Designing a minibinder for a Bacillus PrcB C-terminal domain-containing protein

The target is a PrcB C-terminal domain-containing protein from Bacillus, possibly a single domain of it.

Target sequence: MMSKRKIGIMLLLSITTSVFVGCSNENTLMKKDTWTVKELKTQKEIKYELLDESVLNEGDMKSWYEKSSKEKGVHSKTDKEYTYIVIADGKKFTTGYGIELFDVRKANKDIVVGYNVVEPEKNTSIEEKESYPHMILRIKAEDEKIVGKKIKEK

Starting binder, 91 residues: MSELFDYSKVKIEDFKGDTELYNIDGVTAYLIPTHATKETENSTYRYFILRRVNEKTKKRSEELLVIRISKEDGKPRIILLDDDAYKYLKQ

Predicted complex (target, then binder):
């Protein structure tokens, strides 16, 4: 049996800064397709959990997941307790792609998922194989719009 | 009470052994540190196996998870790669 190590859960809410940015500057920011790390970090933190498909294995959630994981975009579906989020980049013809998550933040009324797509590294072994790079998250149930923003680091 | 793991606060040194991430519907997920690392001018990367175990059937699966810590801000970024996790175990 593998030894279990429990990391203490810190509920750290950097809440205050996102409430500050509820004006016309917020509307301009939400229209941008790409955010800087600084723009993302000034928004209110949202706690999230990284999941795999085994938690979306039944009913409407399964059907939604199977479709969402194959279509480029940031997709969401809410049940009673949680909002599930799929970050997907569509079909690829090699291994080596990935999704990089920076954070999940609340900007005014919207939930923002800051992410990038990781391309296969040069000088690594890749396979000619269909793949669907994606990431599954969940957050506490949220009625607001969930949007993805690509992140520019500088 | 349903509490969510906060990946935004993770430090590389926090993962000295296997870490349970969640247990949902009889599936337990573990984050297992490897010895694989990568150092660039701007970041440190640490490679982990994300293992899921179905507690009823004892079947398991594994994926590769990478934590990138930026040297500029010291904050983690979570990378889930669509690669065979066992490639990195053999390094």
């Amino acid at each position: 049996m593998m030894s279990k190590r429990k990391i203490g859960i810190m509920l750290l809410l950097s809440i205050t800064t996102s409430v500050f940015v509820g004006c016309s500057n917020e509307n301009t920011l939400m229209k941008k397709d790409t955010w800087t790390v600084k723009e993302l970090k000034t928004q209110k933190e949202i706690k999230y959990e990284l999941l795999d498909e085994s938690v979306l294995n039944e009913g409407d959630m399964k059907s939604w997941y199977e479709k969402s994981s194959k279509e480029k975009g940031v997709h969401s579906k809410t049940d009673k307790e949680y909002t599930y989020i799929v970050i997907a980049d569509g079909k690829k013809f090699t291994t080596g792609y990935g999704i990089e998550l920076f954070d999940v933040r609340k900007a005014n009324k919207d939930i923002v998922v800051g992410y990038n797509v990781v391309e296969p590294e040069k000088n690594t072994s890749i396979e000619e194989k269909e793949s669907y790079p994606h990431m599954i998250l969940r957050i506490k149930a949220e009625d607001e719009k969930i949007v993805g923003k690509k992140i520019k680091e500088k | 009470m349903s509490e969510l793991f906060d990946y935004s606060k993770v430090k590389i040194e926090d993962f000295k052994g296997d870490t349970e991430l969640y247990n949902i519907d009889g599936v337990t997920a573990y984050l297992i540190p490897t010895h694989a690392t990568k150092e660039t001018e701007n970041s440190t990367y640490r490679y982990f196996i994300l293992r899921r175990v179905n507690e009823k059937t004892k079947k398991r699966s594994e994926e590769l998870l990478v934590i990138r810590i930026s040297k500029e801000d010291g904050k983690p970024r979570i990378i889930l790669l669509d690669d065979d996790a066992y490639k990195y175990l053999k390094q």

The site includes the target's strand from G96 to F102, its loop from Y48 to D52, and nearby residues such as K41, M135 and E153. All structures and binding outcomes here are computed, not measured. Each candidate edits the running best, initially the starting binder, and is compared with it.

1. Does E41K damage binding to the target? Prediction: It doesn't; binding is about the same. This binder loop position makes no lasting target contact as glutamate or lysine, which probably explains why reversing its charge matters little. The edit is not kept.

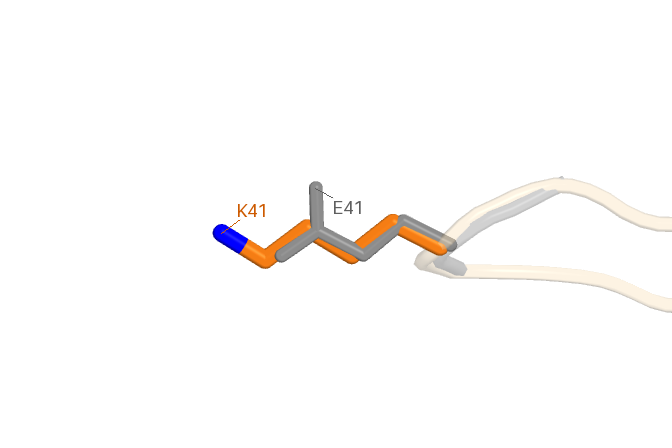
E41K with no target residue close enough to draw; in the close-ups, old side chains are gray, new ones orange and target residues blue. Throughout, dashed lines are the polar contacts of just the one model drawn; some don't hold up in repeat predictions, and the text doesn't count them.

2. Do S8H, P76H and R77M undermine what the running best already does well? Prediction: No, the candidate keeps pace. Binder H8 gains hydrogen bonds to target Y48 and the F102 backbone, while position 76 still only grazes F102. Binder M77 keeps the arginine's contacts with target E100 and F102, shedding both a repulsion from K41 and a salt bridge to E153. Gains and losses may cancel, and nothing is kept.

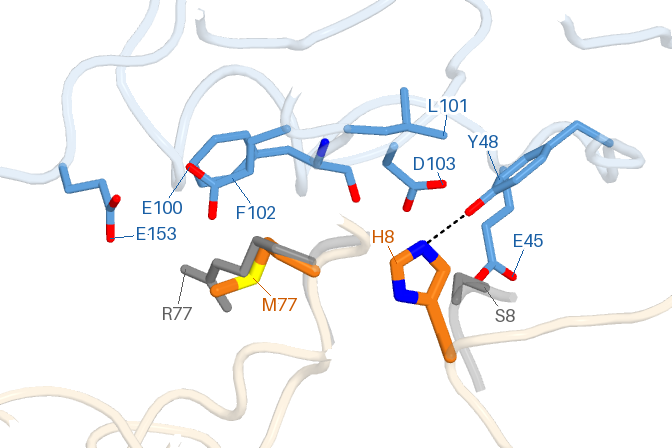
R77M and S8H with target Y48, E100, F102, D103 and E153.

3. If S8H, I32Y and L80F went into the binder, would the complex be more or less stable? Prediction: About equally stable. This time binder H8 finds no lasting partner, and position 32 has none before or after. Binder F80, like leucine, lies against target M135 and hydrogen-bonds through its backbone to I99, suggesting room for another hydrophobic residue. The running best stands.

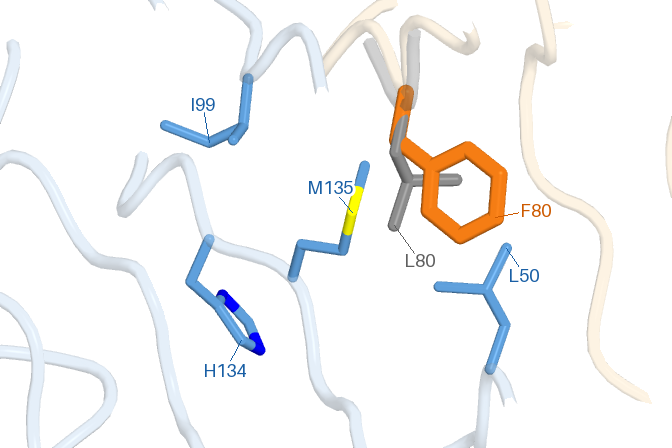
L80F with target L50, I99, H134 and M135.

4. Does E72W damage binding? Prediction: It doesn't; binding holds level. The binder loop trades a salt bridge to target K154 for a glancing contact with E153, which also gains a hydrogen bond from binder S70. The salt bridge appears dispensable, but the edit is not kept.

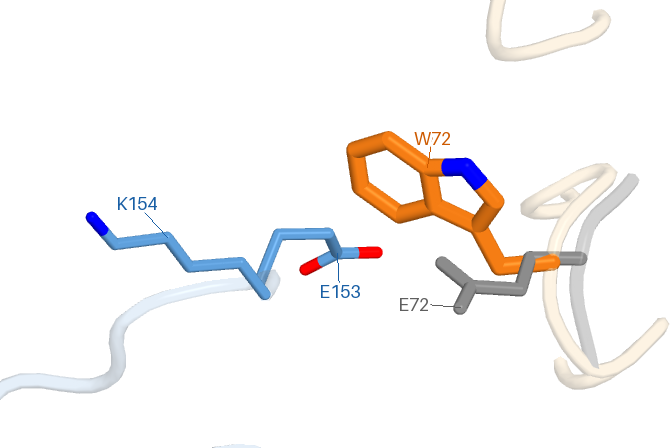
E72W with target E153 and K154.

5. Does R77Y undermine the running best? Prediction: No, it builds on it. On the binder's edge-pairing strand, tyrosine keeps the contacts with target E100 and F102, giving up the salt bridge to E153 but escaping repulsion from K41. Methionine also removed the charge, with no net gain alongside other edits, so the aromatic ring may itself suit the surface by F102. R77Y is carried forward.

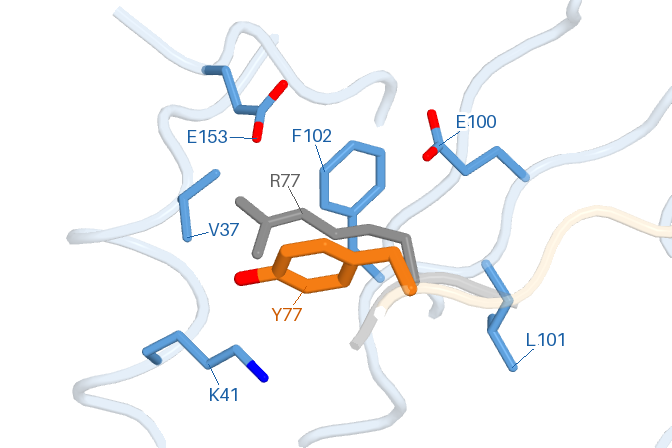
R77Y with target K41, E100, F102 and E153.

6. With R68P, D73E and I79F, would the complex be more or less stable? Prediction: Far less stable, with no reliable binding arrangement. In the running best, binder R68 forms salt bridges with target E100 and E153, I79 rests against E100 and V118, and D73 brushes V37. Proline removes the charge and fits poorly in a strand, while phenylalanine may crowd its neighbours. No single edit can be blamed, and all are dropped.

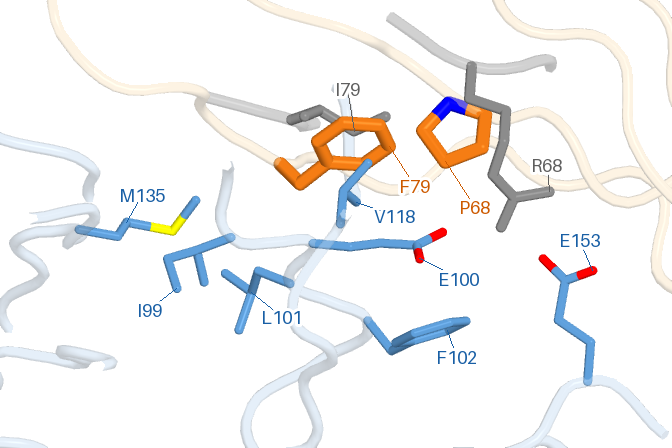
I79F and R68P with target E100, F102, V118 and E153.

7. Do F5I, R68L and K71N damage binding? Prediction: They do; binding suffers severely, and the binder cannot be placed with confidence. Binder F5 only skims target Y48 and E49, and K71 has no lasting contact. Suspicion therefore falls on R68L, since leucine cannot pair with target E100 and E153, though the edit is not tested alone. All are dropped.

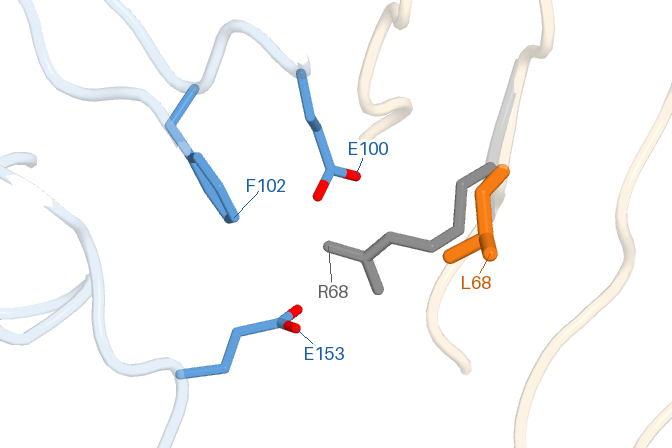
R68L overlaid on the earlier design's pose, with target E100, F102 and E153.

8. Do L4S, K58G and L81I undermine the running best? Prediction: No, they improve on it. Binder position 4 loses a faint contact with target E49, position 58 stays off the interface, and I81 settles against target G96, which leucine only grazed. The binder repositions, bringing its I78 against target L101 and M135 and its Y47 into a hydrogen bond with E121. Isoleucine's preference for strands may help, but the credit cannot be divided. All three are carried forward.

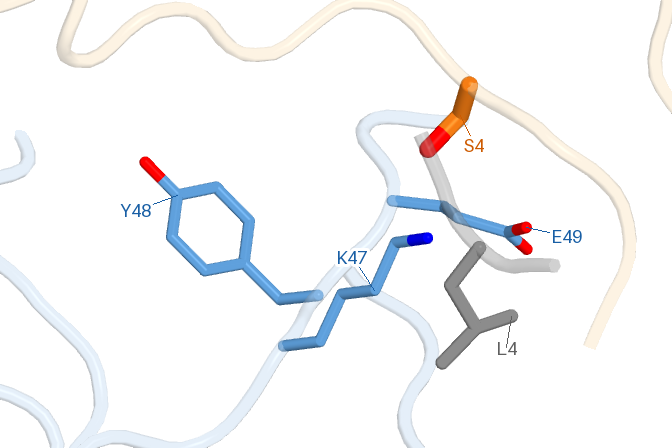
L4S, with the old binder overlaid on the new pose, beside target K47, Y48 and E49.

9. With S2Q, S70T and I79L, would the complex be more or less stable? Prediction: Less stable. Binder Q2 just reaches target K47, and position 70 stays marginal to E153. Binder L79 adds target G98 and I99 to the isoleucine's E100 and V118 contacts, but the binder moves and its I78 loses L101 and M135. A local gain may come at a neighbour's expense. The edits are discarded.

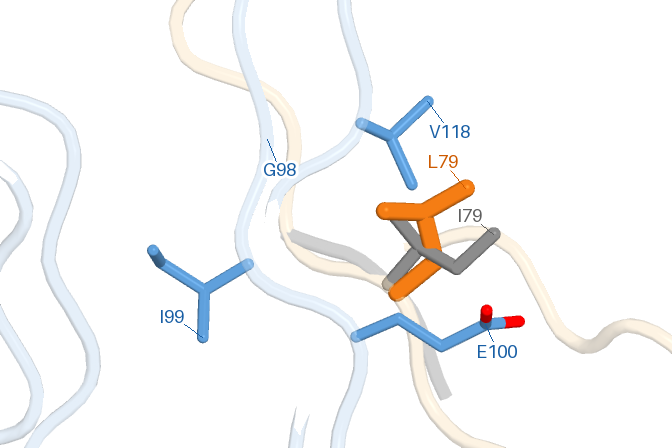
I79L with target G98, I99, E100 and V118.

10. Does L80R damage binding? Prediction: It does; binding suffers. Arginine retains the backbone hydrogen bond to target I99 and the contact with M135. However, the binder shifts, its I78 leaves target L101 and M135, and its D83 leaves T95. A charge probably sits badly in this hydrophobic patch, where phenylalanine seemed acceptable. L80 stays.

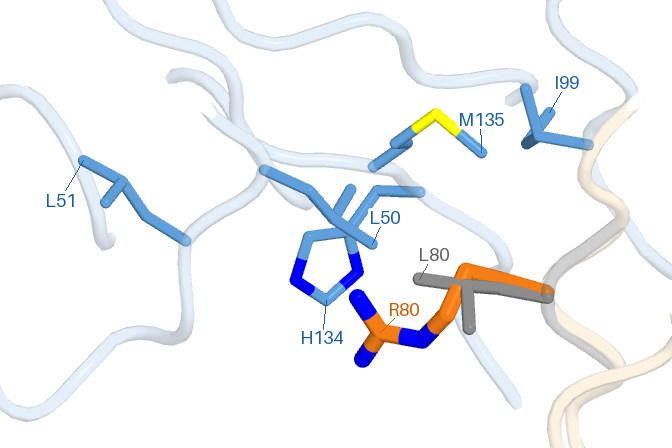
L80R with target L50, L51, I99, H134 and M135.

11. Do Y77R, D82E and D83E undermine the running best? Prediction: Yes, they weaken it. Binder R77 regains its salt bridge to target E153 at the cost of the ring. Binder E82 keeps its backbone pairing with target G96 and Y97 but loses aspartate's hydrogen bond to the Y132 backbone, and E83 comes away from T95 and G96. The longer acids may fit poorly, although undoing R77Y could also explain the decline. None is kept.

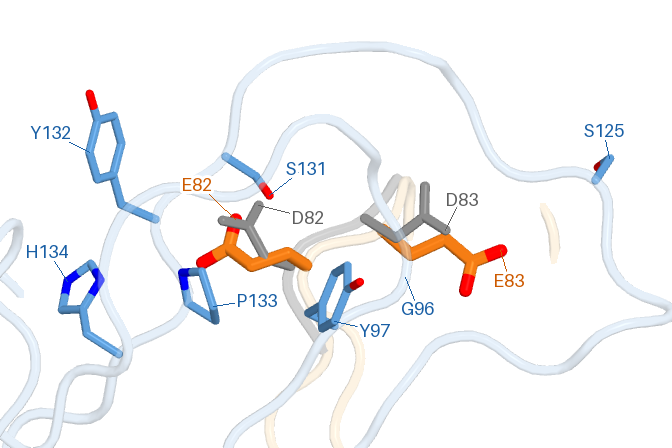
D82E and D83E with target G96, Y97, S125, Y132 and P133.

12. With V27I, L65P and I78H, would the complex be more or less stable? Prediction: Much less stable; no dependable docking emerges. Binder V27 and L65 touch the target only lightly, whereas I78 pairs its backbone with target L101 and nestles against L101 and M135. Polar histidine may not suit that patch, and proline may break the binder strand at 65. All are dropped.

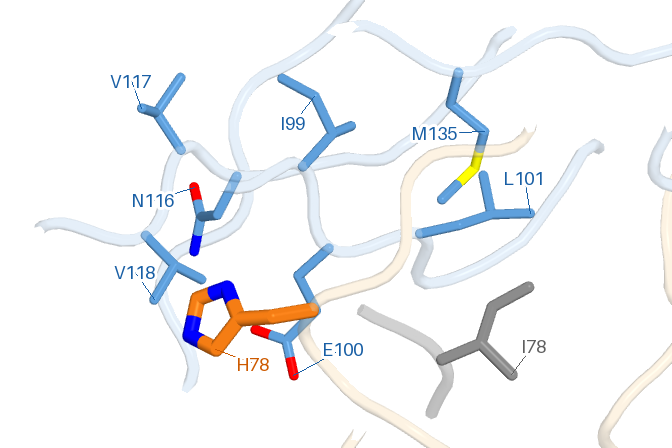
I78H overlaid on the earlier design's pose, with target I99, L101 and M135.

13. Does Y7W damage binding? Prediction: It doesn't; binding improves. Tyrosine in this binder loop only brushes target Y48 and L50, whereas tryptophan rests firmly on L50. The larger ring plausibly covers more of that hydrophobic side chain, outweighing binder I78's lost side-chain contact with target L101. Y7W is carried forward.

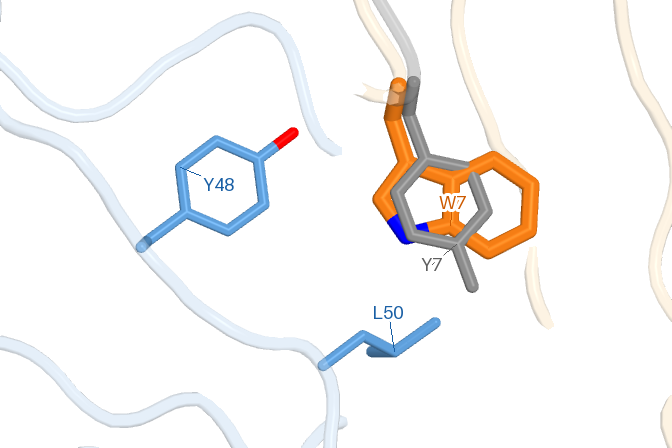
Y7W with target Y48 and L50.

14. Do D25Y, I79V and D83E undermine the running best? Prediction: Yes, and badly. Binder position 25 swaps a salt bridge with target R138 for contact with V55. Binder V79 still meets target E100 and V118, but E83 again loosens from T95 and G96. Binder Y22 and I24 also lose their earlier hold on target E49 to L51. The damage may be cumulative, and nothing is kept.

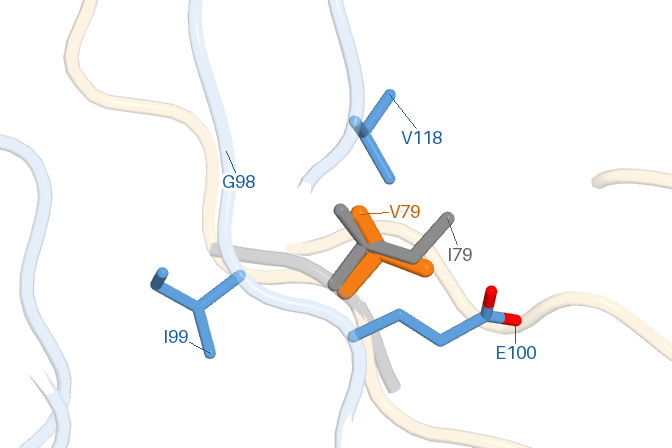
I79V with target G98, I99, E100 and V118.

15. With R52K, would the complex be more or less stable? Prediction: Far less stable. Binder R52 hydrogen-bonds to the target L50 backbone and lies along L51 and D52. Lysine forms a salt bridge with D52 but loses L50 and L51, while binder W7 leaves L50 and binder S61 loses its hydrogen bond to D52. Arginine's broad guanidinium group seems to organize this region in a way charge alone cannot. R52 stays.

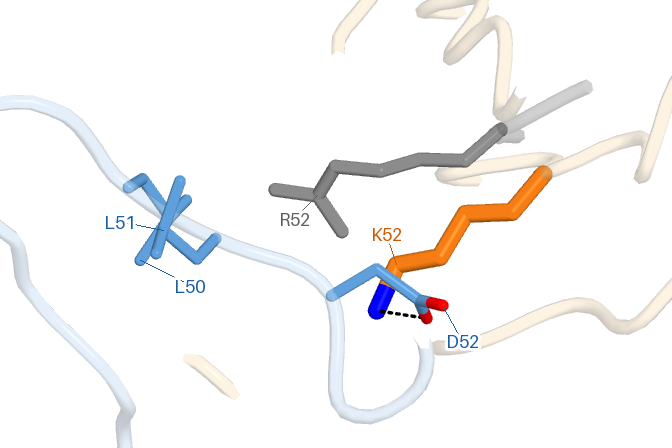
R52K with target L50, L51 and D52.

The best design carries L4S, Y7W, K58G, R77Y and L81I. It is predicted to bind far better than the start, with a confidently modelled interface.

Final sequence: MSESFDWSKVKIEDFKGDTELYNIDGVTAYLIPTHATKETENSTYRYFILRRVNEKTGKRSEELLVIRISKEDGKPYIILIDDDAYKYLKQ

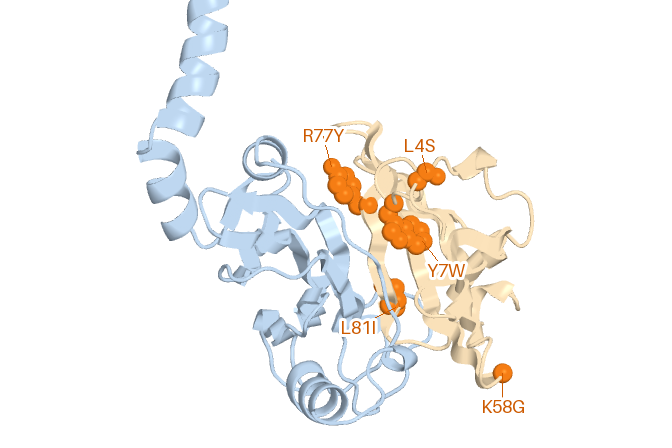
The whole final complex, with the target pale blue, the binder pale orange and side chains that differ from the start as orange spheres.

What does this target want from a binder? The predictions favor a strand whose backbone, at binder positions 78, 80 and 82, pairs with target L101, I99, Y97 and G96. Along it they favor tyrosine at 77 beside target F102 and K41, and hydrophobic side chains from 78 to 81, with leucine at 80 against target M135. Short aspartates at binder 82 and 83 also look preferable, though they are only tested alongside other edits.

At the target's loop around L50, the predictions favor tryptophan at binder 7 and arginine at binder 52. Binder R68, facing target E100 and E153, and binder D25, facing target R138, appear worth keeping on less direct evidence. The changes to avoid are arginine at binder 80, lysine at binder 52 and, probably, proline within the binder's strands.